# Mutating a minibinder against a bacterial peptidase A9 domain-containing protein

Target sequence: MSKYNPLWQHLQNNKTDLITLSFDEIKDILGFPIDHSFLNYKKETRIYGYEVKKIFLKEKKIVFVKYEG

Starting binder, 92 residues: MEKSAEELKREFLELAREDVEQAYFFVLQHLIELEDEEEGESEVPLNEESLEFLRFAIEYLRKHFPEEKPELLEEAERMLRRFERKYEERNQ

This is the structural model for those sequences.
């Protein structure tokens, strides 16, 4: 379980096919802001049924989609 | 969906004007996507456009932010050299 577990749980509880979260929303969920270290753990989302589709650094949001393997 | 080197450079420079963390995030994201492409999990191809962009961005970080994140800079340079060698071997 990584420091990103609260975010993964949030995705799993949402249950929609596509989830977009702003960096501010993610910070509220995690208690700390997103930075480059997130990249080392982004595949961890697959355990919770989602994958990172795209990180929009300029728009400051991340799009997650359901992971079907 | 494939971005040109010029489009990537423009986006990188916009992020770098905001702060060095976002610039590094963008570069590292691109490098990790190249690793993921090796496993068939990314749409970012290892080609001349990607390498041209990465060389530009990493040189920019070295020139303008040499002391901000030295360990990340060294990691990014190491990853770029690996992909440059892979690309050269593929084209021989």
């Amino acid at each position: 379980m990584s420091k990103y577990n609260p975010l993964w749980q949030h995705l799993q509880n949402n249950k929609t096919d596509l989830i977009t979260l702003s960096f501010d929303e993610i910070k509220d969920i995690l208690g700390f802001p997103i930075d480059h270290s997130f990249l080392n753990y982004k595949k961890e989302t697959r355990i919770y049924g989602y994958e990172v589709k795209k990180i929009f650094l300029k728009e400051k949001k991340i799009v997650f989609v359901k992971y079907e393997g | 969906m494939e971005k040109s080197a010029e489009e990537l450079k423009r986006e990188f420079l916009e992020l770098a004007r905001e702060d060095v963390e976002q610039a590094y995030f963008f570069v590292l994201q691109h490098l990790i996507e190249l690793e993921d492409e090796e496993e068939g999990e990314s749409e970012v191809p290892l080609n001349e456009e990607s390498l041209e962009f990465l060389r530009f961005a990493i040189e920019y970080l070295r020139k303008h932010f040499p002391e901000e994140k030295p360990e990340l800079l060294e990691e990014a340079e190491r990853m770029l050299r690996r992909f440059e060698r892979k690309y050269e071997e593929r084209n021989q």

The site comprised the target's helical residues Phe23, His36, Phe38, Leu39, Lys42, Lys43 and Arg46, strand residues Lys53, Lys54, Ile55 and Lys60, and loop residues Ile34, Asp35, Leu57 and Lys58. The starting binder met its hydrophobic portion mainly through helix 2, while acidic side chains reached the basic residues on either side.

All structures were computed, and every effect on binding is a judgment from a model of the interface, not a measurement. Mutations were made in the binder, and each variant was built from and compared with the best design so far, the incumbent.

## 1. L15F + F25Y

Predicted affinity fell sharply with L15F + F25Y, and no reliable binding arrangement emerged. Binder Leu15, in helix 1, had rested against target Leu57 and Lys58, and binder Phe25, in helix 2, against target Ile34, Asp35, His36, Leu39, Ile55 and Leu57. Added bulk at 15 or a hydroxyl in these largely nonpolar surroundings could have been responsible.

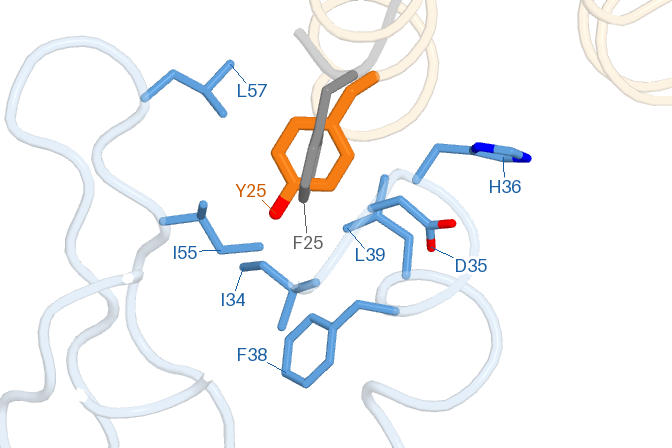
F25Y near target Ile34, His36, Leu39 and Leu57, with the old side chain gray, the new one orange and target residues blue. These views use one predicted model apiece and draw its polar contacts as dashes; the text goes by what most predictions agree on, which may be fewer bonds.

## 2. E21H + F26Y

This variant was predicted to bind far more weakly and could not be placed with confidence. In helix 2, binder Glu21 had hydrogen-bonded to the backbone of target His36, and binder Phe26 had touched target Leu57. Removing a like charge near target Asp35 apparently did not compensate for disturbing these contacts.

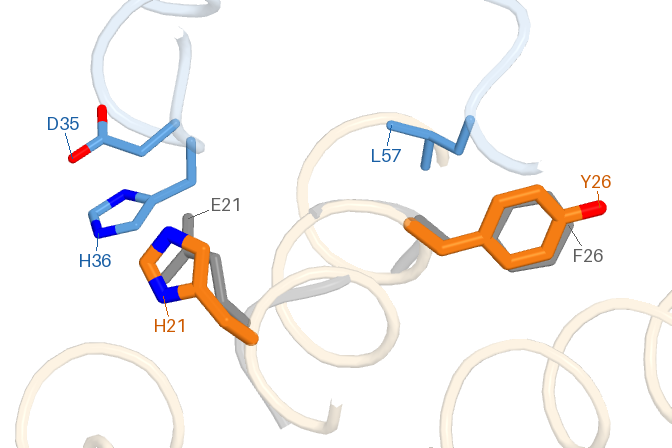
E21H and F26Y laid onto the incumbent's pose, near target Asp35, His36 and Leu57.

## 3. L15N + E21R

L15N + E21R also lowered predicted affinity greatly, leaving the pose uncertain. Arginine might have paired with target Asp35, but it cannot accept a hydrogen bond as glutamate does. Asparagine, meanwhile, replaced the binder's hydrophobic partner for target Leu57 with a polar one.

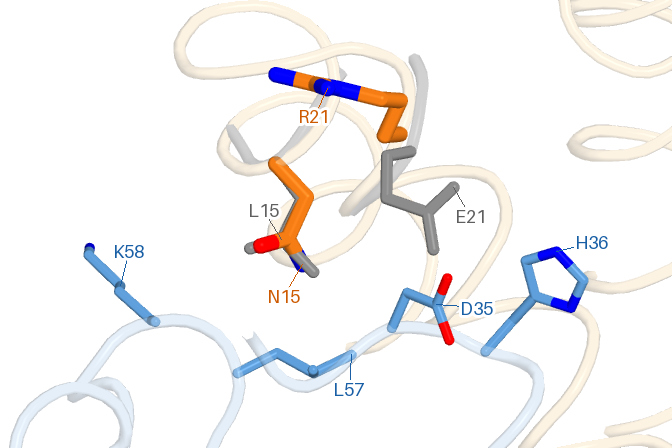
E21R and L15N laid onto the incumbent's pose, near target Asp35, His36, Leu57 and Lys58.

## 4. Q29H + P45E

The variant was predicted to bind more weakly, with no dependable pose. Binder Gln29, in helix 2, had lain against target Leu39 and Ile55, where histidine may have fitted poorly. Binder Pro45 had no steady contact, although replacing it could have loosened its loop.

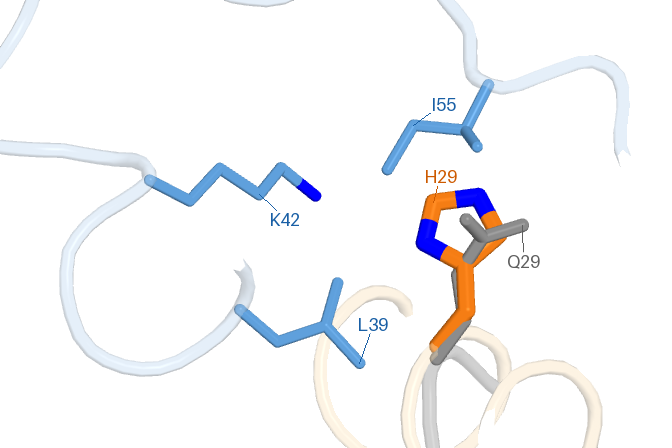
Q29H near target Leu39, Lys42 and Ile55.

## 5. E18D + E41L

Predicted affinity fell with this pair, and the pose was unresolved. Binder Glu41, in a loop, had formed salt bridges with target Lys43 and Arg46, which leucine cannot make. E18D also shortened a helix 1 side chain that only just reached target Lys60.

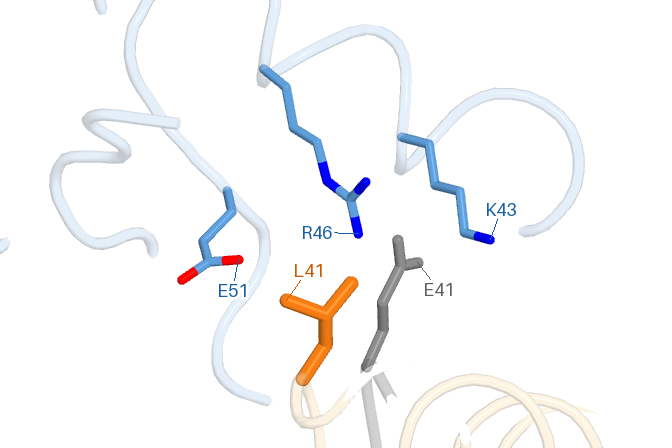
E41L near target Lys43, Arg46 and Glu51.

## 6. F25Q + E41Y

F25Q + E41Y produced a large drop in predicted affinity and no trustworthy pose. The binder gave up both its central aromatic ring and the charge facing target Lys43 and Arg46, so either loss could have mattered.

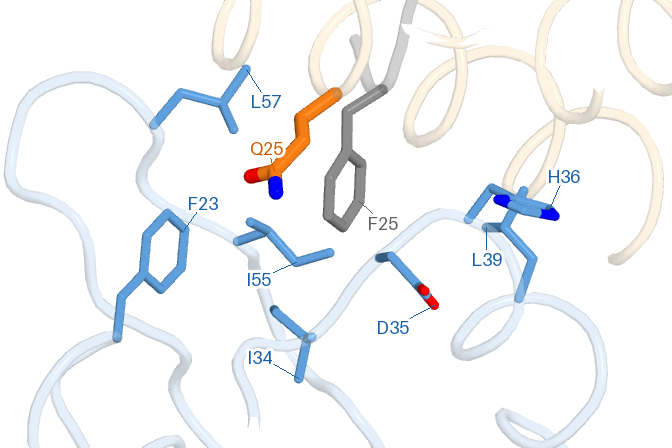
F25Q near target Phe23, Ile34, His36, Leu39 and Leu57.

## 7. F25L + E41Y

This variant, too, was predicted to bind much more weakly and lacked a reliable pose. Keeping binder position 25 hydrophobic did not rescue a design carrying E41Y. Leucine may have been too small, but the shared mutation obscured its effect.

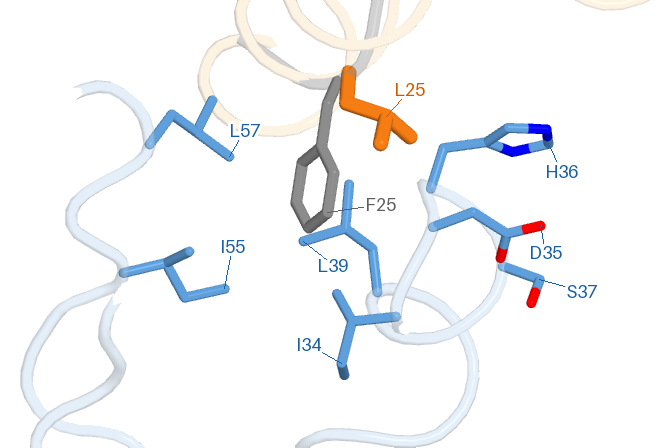
F25L laid onto the incumbent's pose, near target Ile34, His36, Leu39, Ile55 and Leu57.

## 8. A16L + F25W

Predicted affinity rose, and A16L + F25W became the incumbent. Binder Trp25 kept the phenylalanine's contacts and also reached target Phe23, suggesting that the larger ring filled the hydrophobic patch more completely. Binder position 16, in helix 1, had no steady contact before or after, though an indirect contribution remained possible.

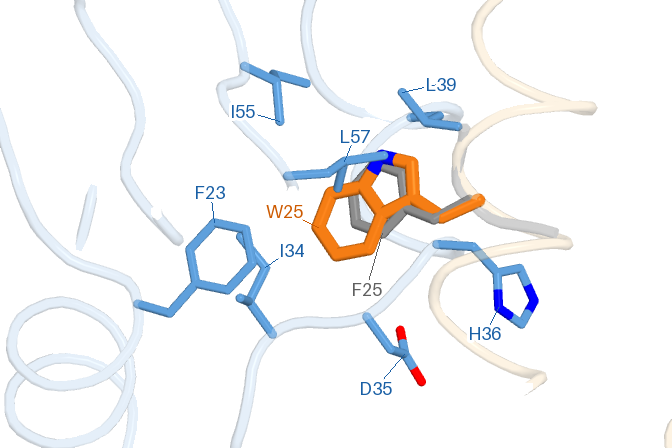
F25W near target Phe23, Ile34, His36, Leu39 and Leu57.

## 9. F26M + D36A

The variant was predicted to bind more weakly. Binder Met26 preserved the contact with target Leu57, but Ala36, in helix 2, lost the aspartate's salt bridges to target Lys42 and Lys43. That loss was the likelier cause, even though binder Glu39 now paired with target Lys43.

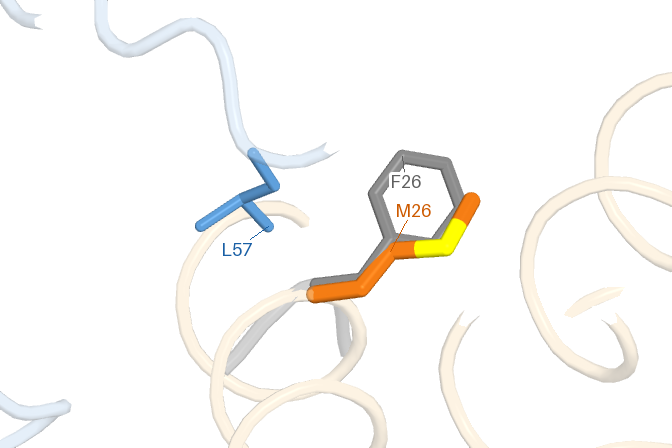
F26M beside target Leu57.

## 10. Q22R + F26L + Q29F + E39S

These helix 2 mutations lowered predicted affinity. Binder Arg22 gained a hydrogen bond to the backbone of target Leu57 but brought positive charge against target Lys60. Binder Leu26 still met target Leu57, Phe29 kept target Leu39 but lost Ile55, and Ser39 made no steady contact.

Elsewhere, salt bridges from binder Glu18 to target Lys60 and binder Asp36 to target Lys42 disappeared. New contacts from binder Trp25 to target Phe38 and binder Glu33 to target Lys42 apparently did not offset the losses.

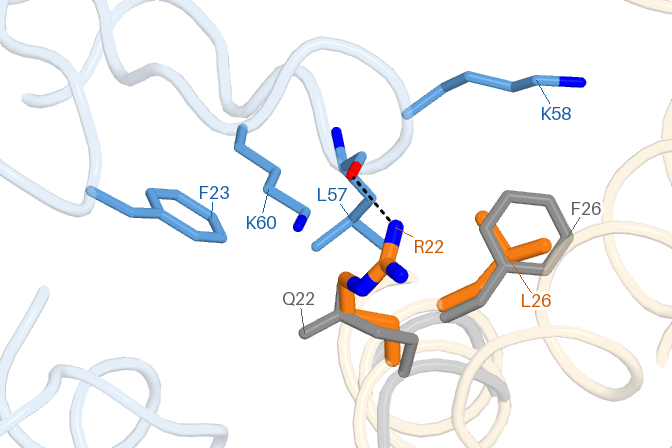
Q22R and F26L near target Phe23, Leu57, Lys58 and Lys60.

## 11. L15V + I32T + E39V + E41R

Predicted affinity fell steeply, and no convincing pose remained. E41R reversed the charge facing target Lys43 and Arg46, a plausible source of repulsion. L15V and I32T also shrank binder side chains touching target Leu57 and Leu39, respectively, while binder Glu39 had held no steady contact.

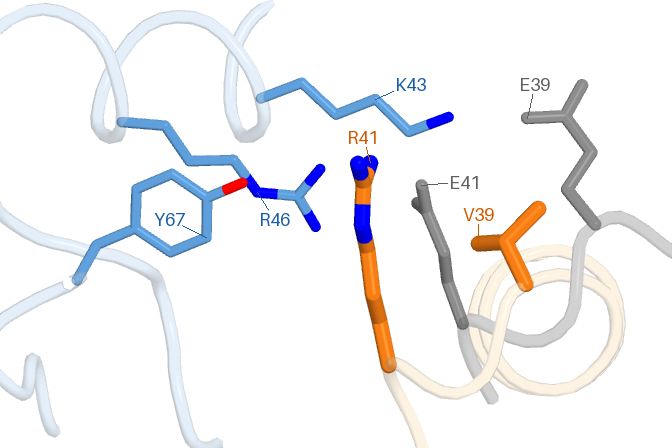
E41R and E39V near target Lys43, Arg46 and Tyr67.

## 12. L28F + Q29Y

This variant was predicted to bind far more weakly, and its placement was uncertain. Binder Leu28 had lain against target His36, and binder Gln29 against target Leu39 and Ile55. Adjacent new rings in helix 2 may have crowded the interface, but their effects were not separated.

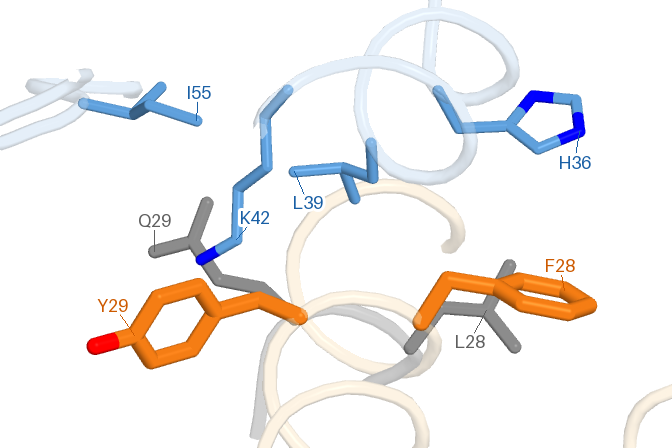
Q29Y and L28F near target His36, Leu39, Lys42 and Ile55.

## 13. I32T + E49D

I32T + E49D was predicted to bind more tightly and became the incumbent. Binder Thr32 only grazed target Leu39 and Lys42, where isoleucine had sat firmly against Leu39. Binder position 49, in helix 3, still had no steady contact. A salt bridge appeared between binder Glu39 and target Lys43, but the contacts did not clearly explain the gain.

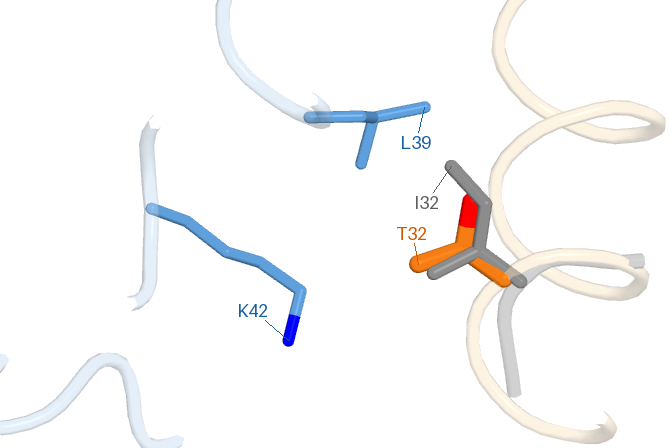
I32T near target Leu39 and Lys42.

## 14. W25R + F26K + D36A + E41L

Predicted affinity dropped heavily, with no credible pose. The binder presented positive charges in place of its aromatic contacts with the hydrophobic patch and lost the acids paired with target Lys42, Lys43 and Arg46. Both changes were probably unfavorable on this lysine-rich surface.

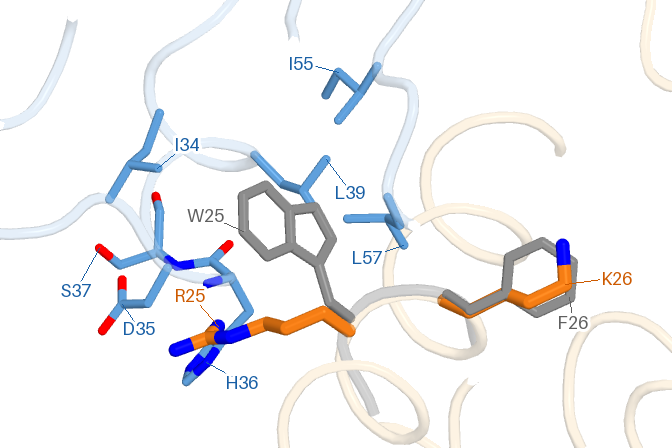
W25R and F26K laid onto the incumbent's pose, near target Ile34, His36, Leu39, Ile55 and Leu57.

## 15. F26M + E39I

With F26M + E39I, predicted affinity rose, and both mutations were carried forward. Flexible, nonpolar Met26 maintained the binder's contact with target Leu57. Binder Ile39 merely brushed target Lys43, so the glutamate's salt bridge was evidently dispensable. The result also supported D36A as the main liability in variant 9, although the backgrounds differed.

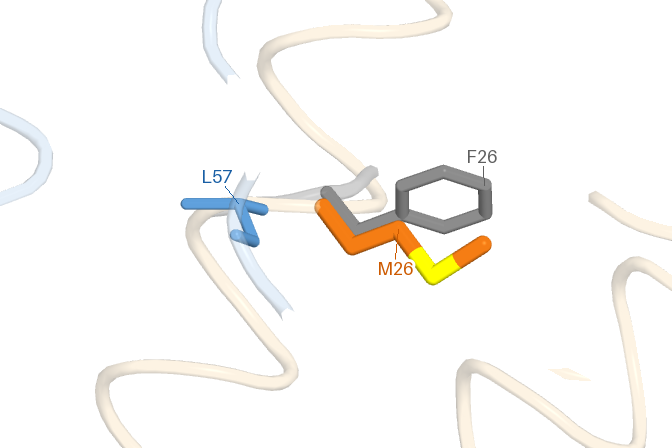
F26M beside target Leu57.

## 16. L15A + L28M

The variant was predicted to bind much more weakly. Binder Ala15 no longer reached target Leu57, and binder Met28 lost the leucine's contact with target His36, only skimming Leu39. Reduced packing on both sides of the hydrophobic patch was a likely explanation.

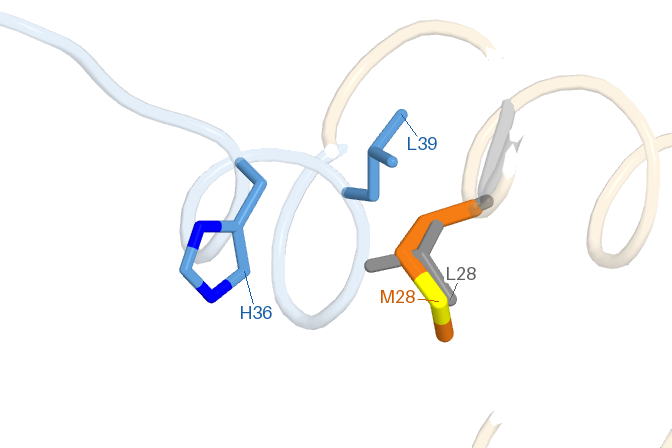
L28M near target His36 and Leu39.

## 17. Q22L + Q29Y + E33L + I58V

Predicted affinity rose, making this variant the incumbent. Binder Tyr29 retained the glutamine's contacts with target Leu39 and Ile55, including a hydrogen bond to the Ile55 backbone. Binder Leu22 still lightly touched target Phe23, Leu57 and Lys60, while binder positions 33 and 58 remained without steady contacts.

Binder Trp25 lost target Ile55, and binder Lys3 approached the like-charged target Lys54, so the contacts did not account for the gain. Tyr29 was nevertheless tolerated here, which hinted that L28F, alone or with Q29Y, had hurt variant 12.

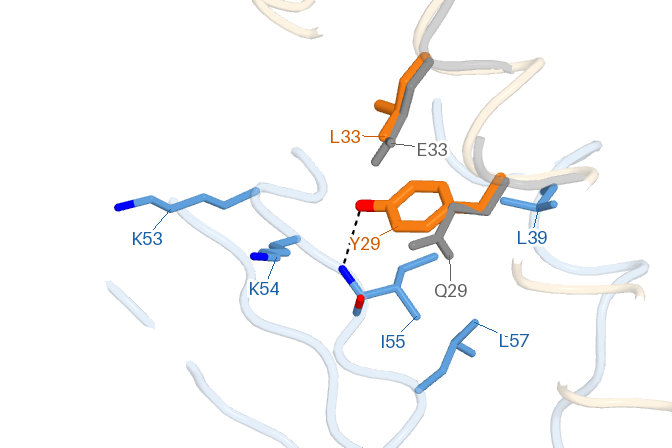
Q29Y and E33L near target Leu39, Lys53, Lys54, Ile55 and Leu57.

## 18. L22Q + W25F + M26F + Y29M

This combination was predicted to bind far more weakly and had no well-defined pose. It restored the binder's starting residues at 22, 25 and 26, shrinking the ring that had reached target Phe23. Methionine at 29 also lacked a polar group suited to hydrogen-bonding with the target Ile55 backbone.

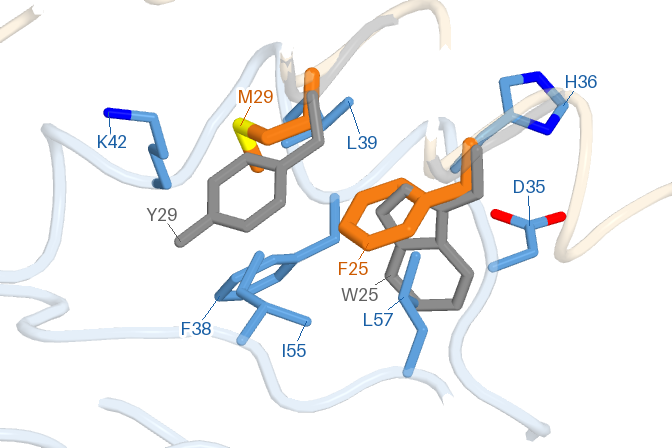
W25F and Y29M laid onto the incumbent's pose, near target His36, Leu39, Ile55 and Leu57.

## 19. E18N + Y29F + D36E + L72Q

A large fall in predicted affinity followed, and the pose was again unreliable. E18N removed the charge paired with target Lys60, and Y29F removed the hydroxyl that probably bonded to target Ile55. D36E lengthened the acid facing target Lys42 and Lys43, while L72Q made a helix 4 contact with target His36 polar. None could be singled out.

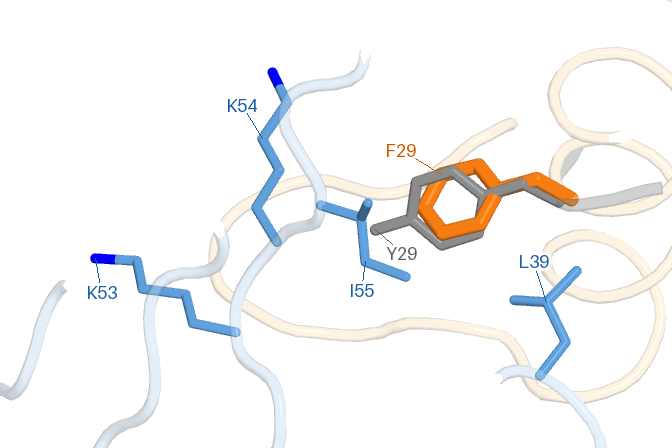
Y29F laid onto the incumbent's pose, near target Leu39, Lys53, Lys54 and Ile55.

## The final design

Variant 17 was the best overall, with a confidently modelled interface and far higher predicted affinity than the start. It carried A16L + Q22L + F25W + F26M + Q29Y + I32T + E33L + E39I + E49D + I58V.

Final sequence: MEKSAEELKREFLELLREDVELAYWMVLYHLTLLEDEEIGESEVPLNEDSLEFLRFAVEYLRKHFPEEKPELLEEAERMLRRFERKYEERNQ

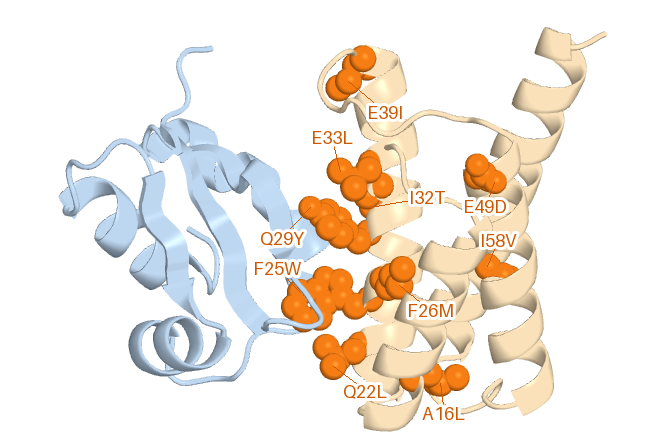
The final complex, with the target pale blue, the binder pale orange and side chains that differ from the start as orange spheres.

## What the predictions favor

Because mutations were never tested singly, the preferences at each position remain inferences. The predictions favored a large aromatic at binder position 25, with tryptophan spanning target Phe23, Ile34, Asp35, His36, Leu39 and Leu57. Around it, they favored leucine at binder position 15 and a nonpolar residue such as methionine at 26, both against target Leu57, and leucines at 28 and 72 near target His36. Binder position 29 suited tyrosine or glutamine, each able to contact target Leu39 and hydrogen-bond to the Ile55 backbone.

At the rim, the favored binder residues were acidic: Glu14 for target Lys58, Glu18 for Lys60, Asp36 for Lys42 and Lys43, and Glu41 for Lys43 and Arg46. Binder Glu21, hydrogen-bonded to target His36, appeared worth keeping despite nearby target Asp35, whereas binder positions 32 and 39 tolerated lighter contact. The predictions argued against smaller or more polar side chains at 25, replacing Leu15 or Leu28, removing the acids at 36 and 41, and placing positive charge opposite the target's lysines and arginine.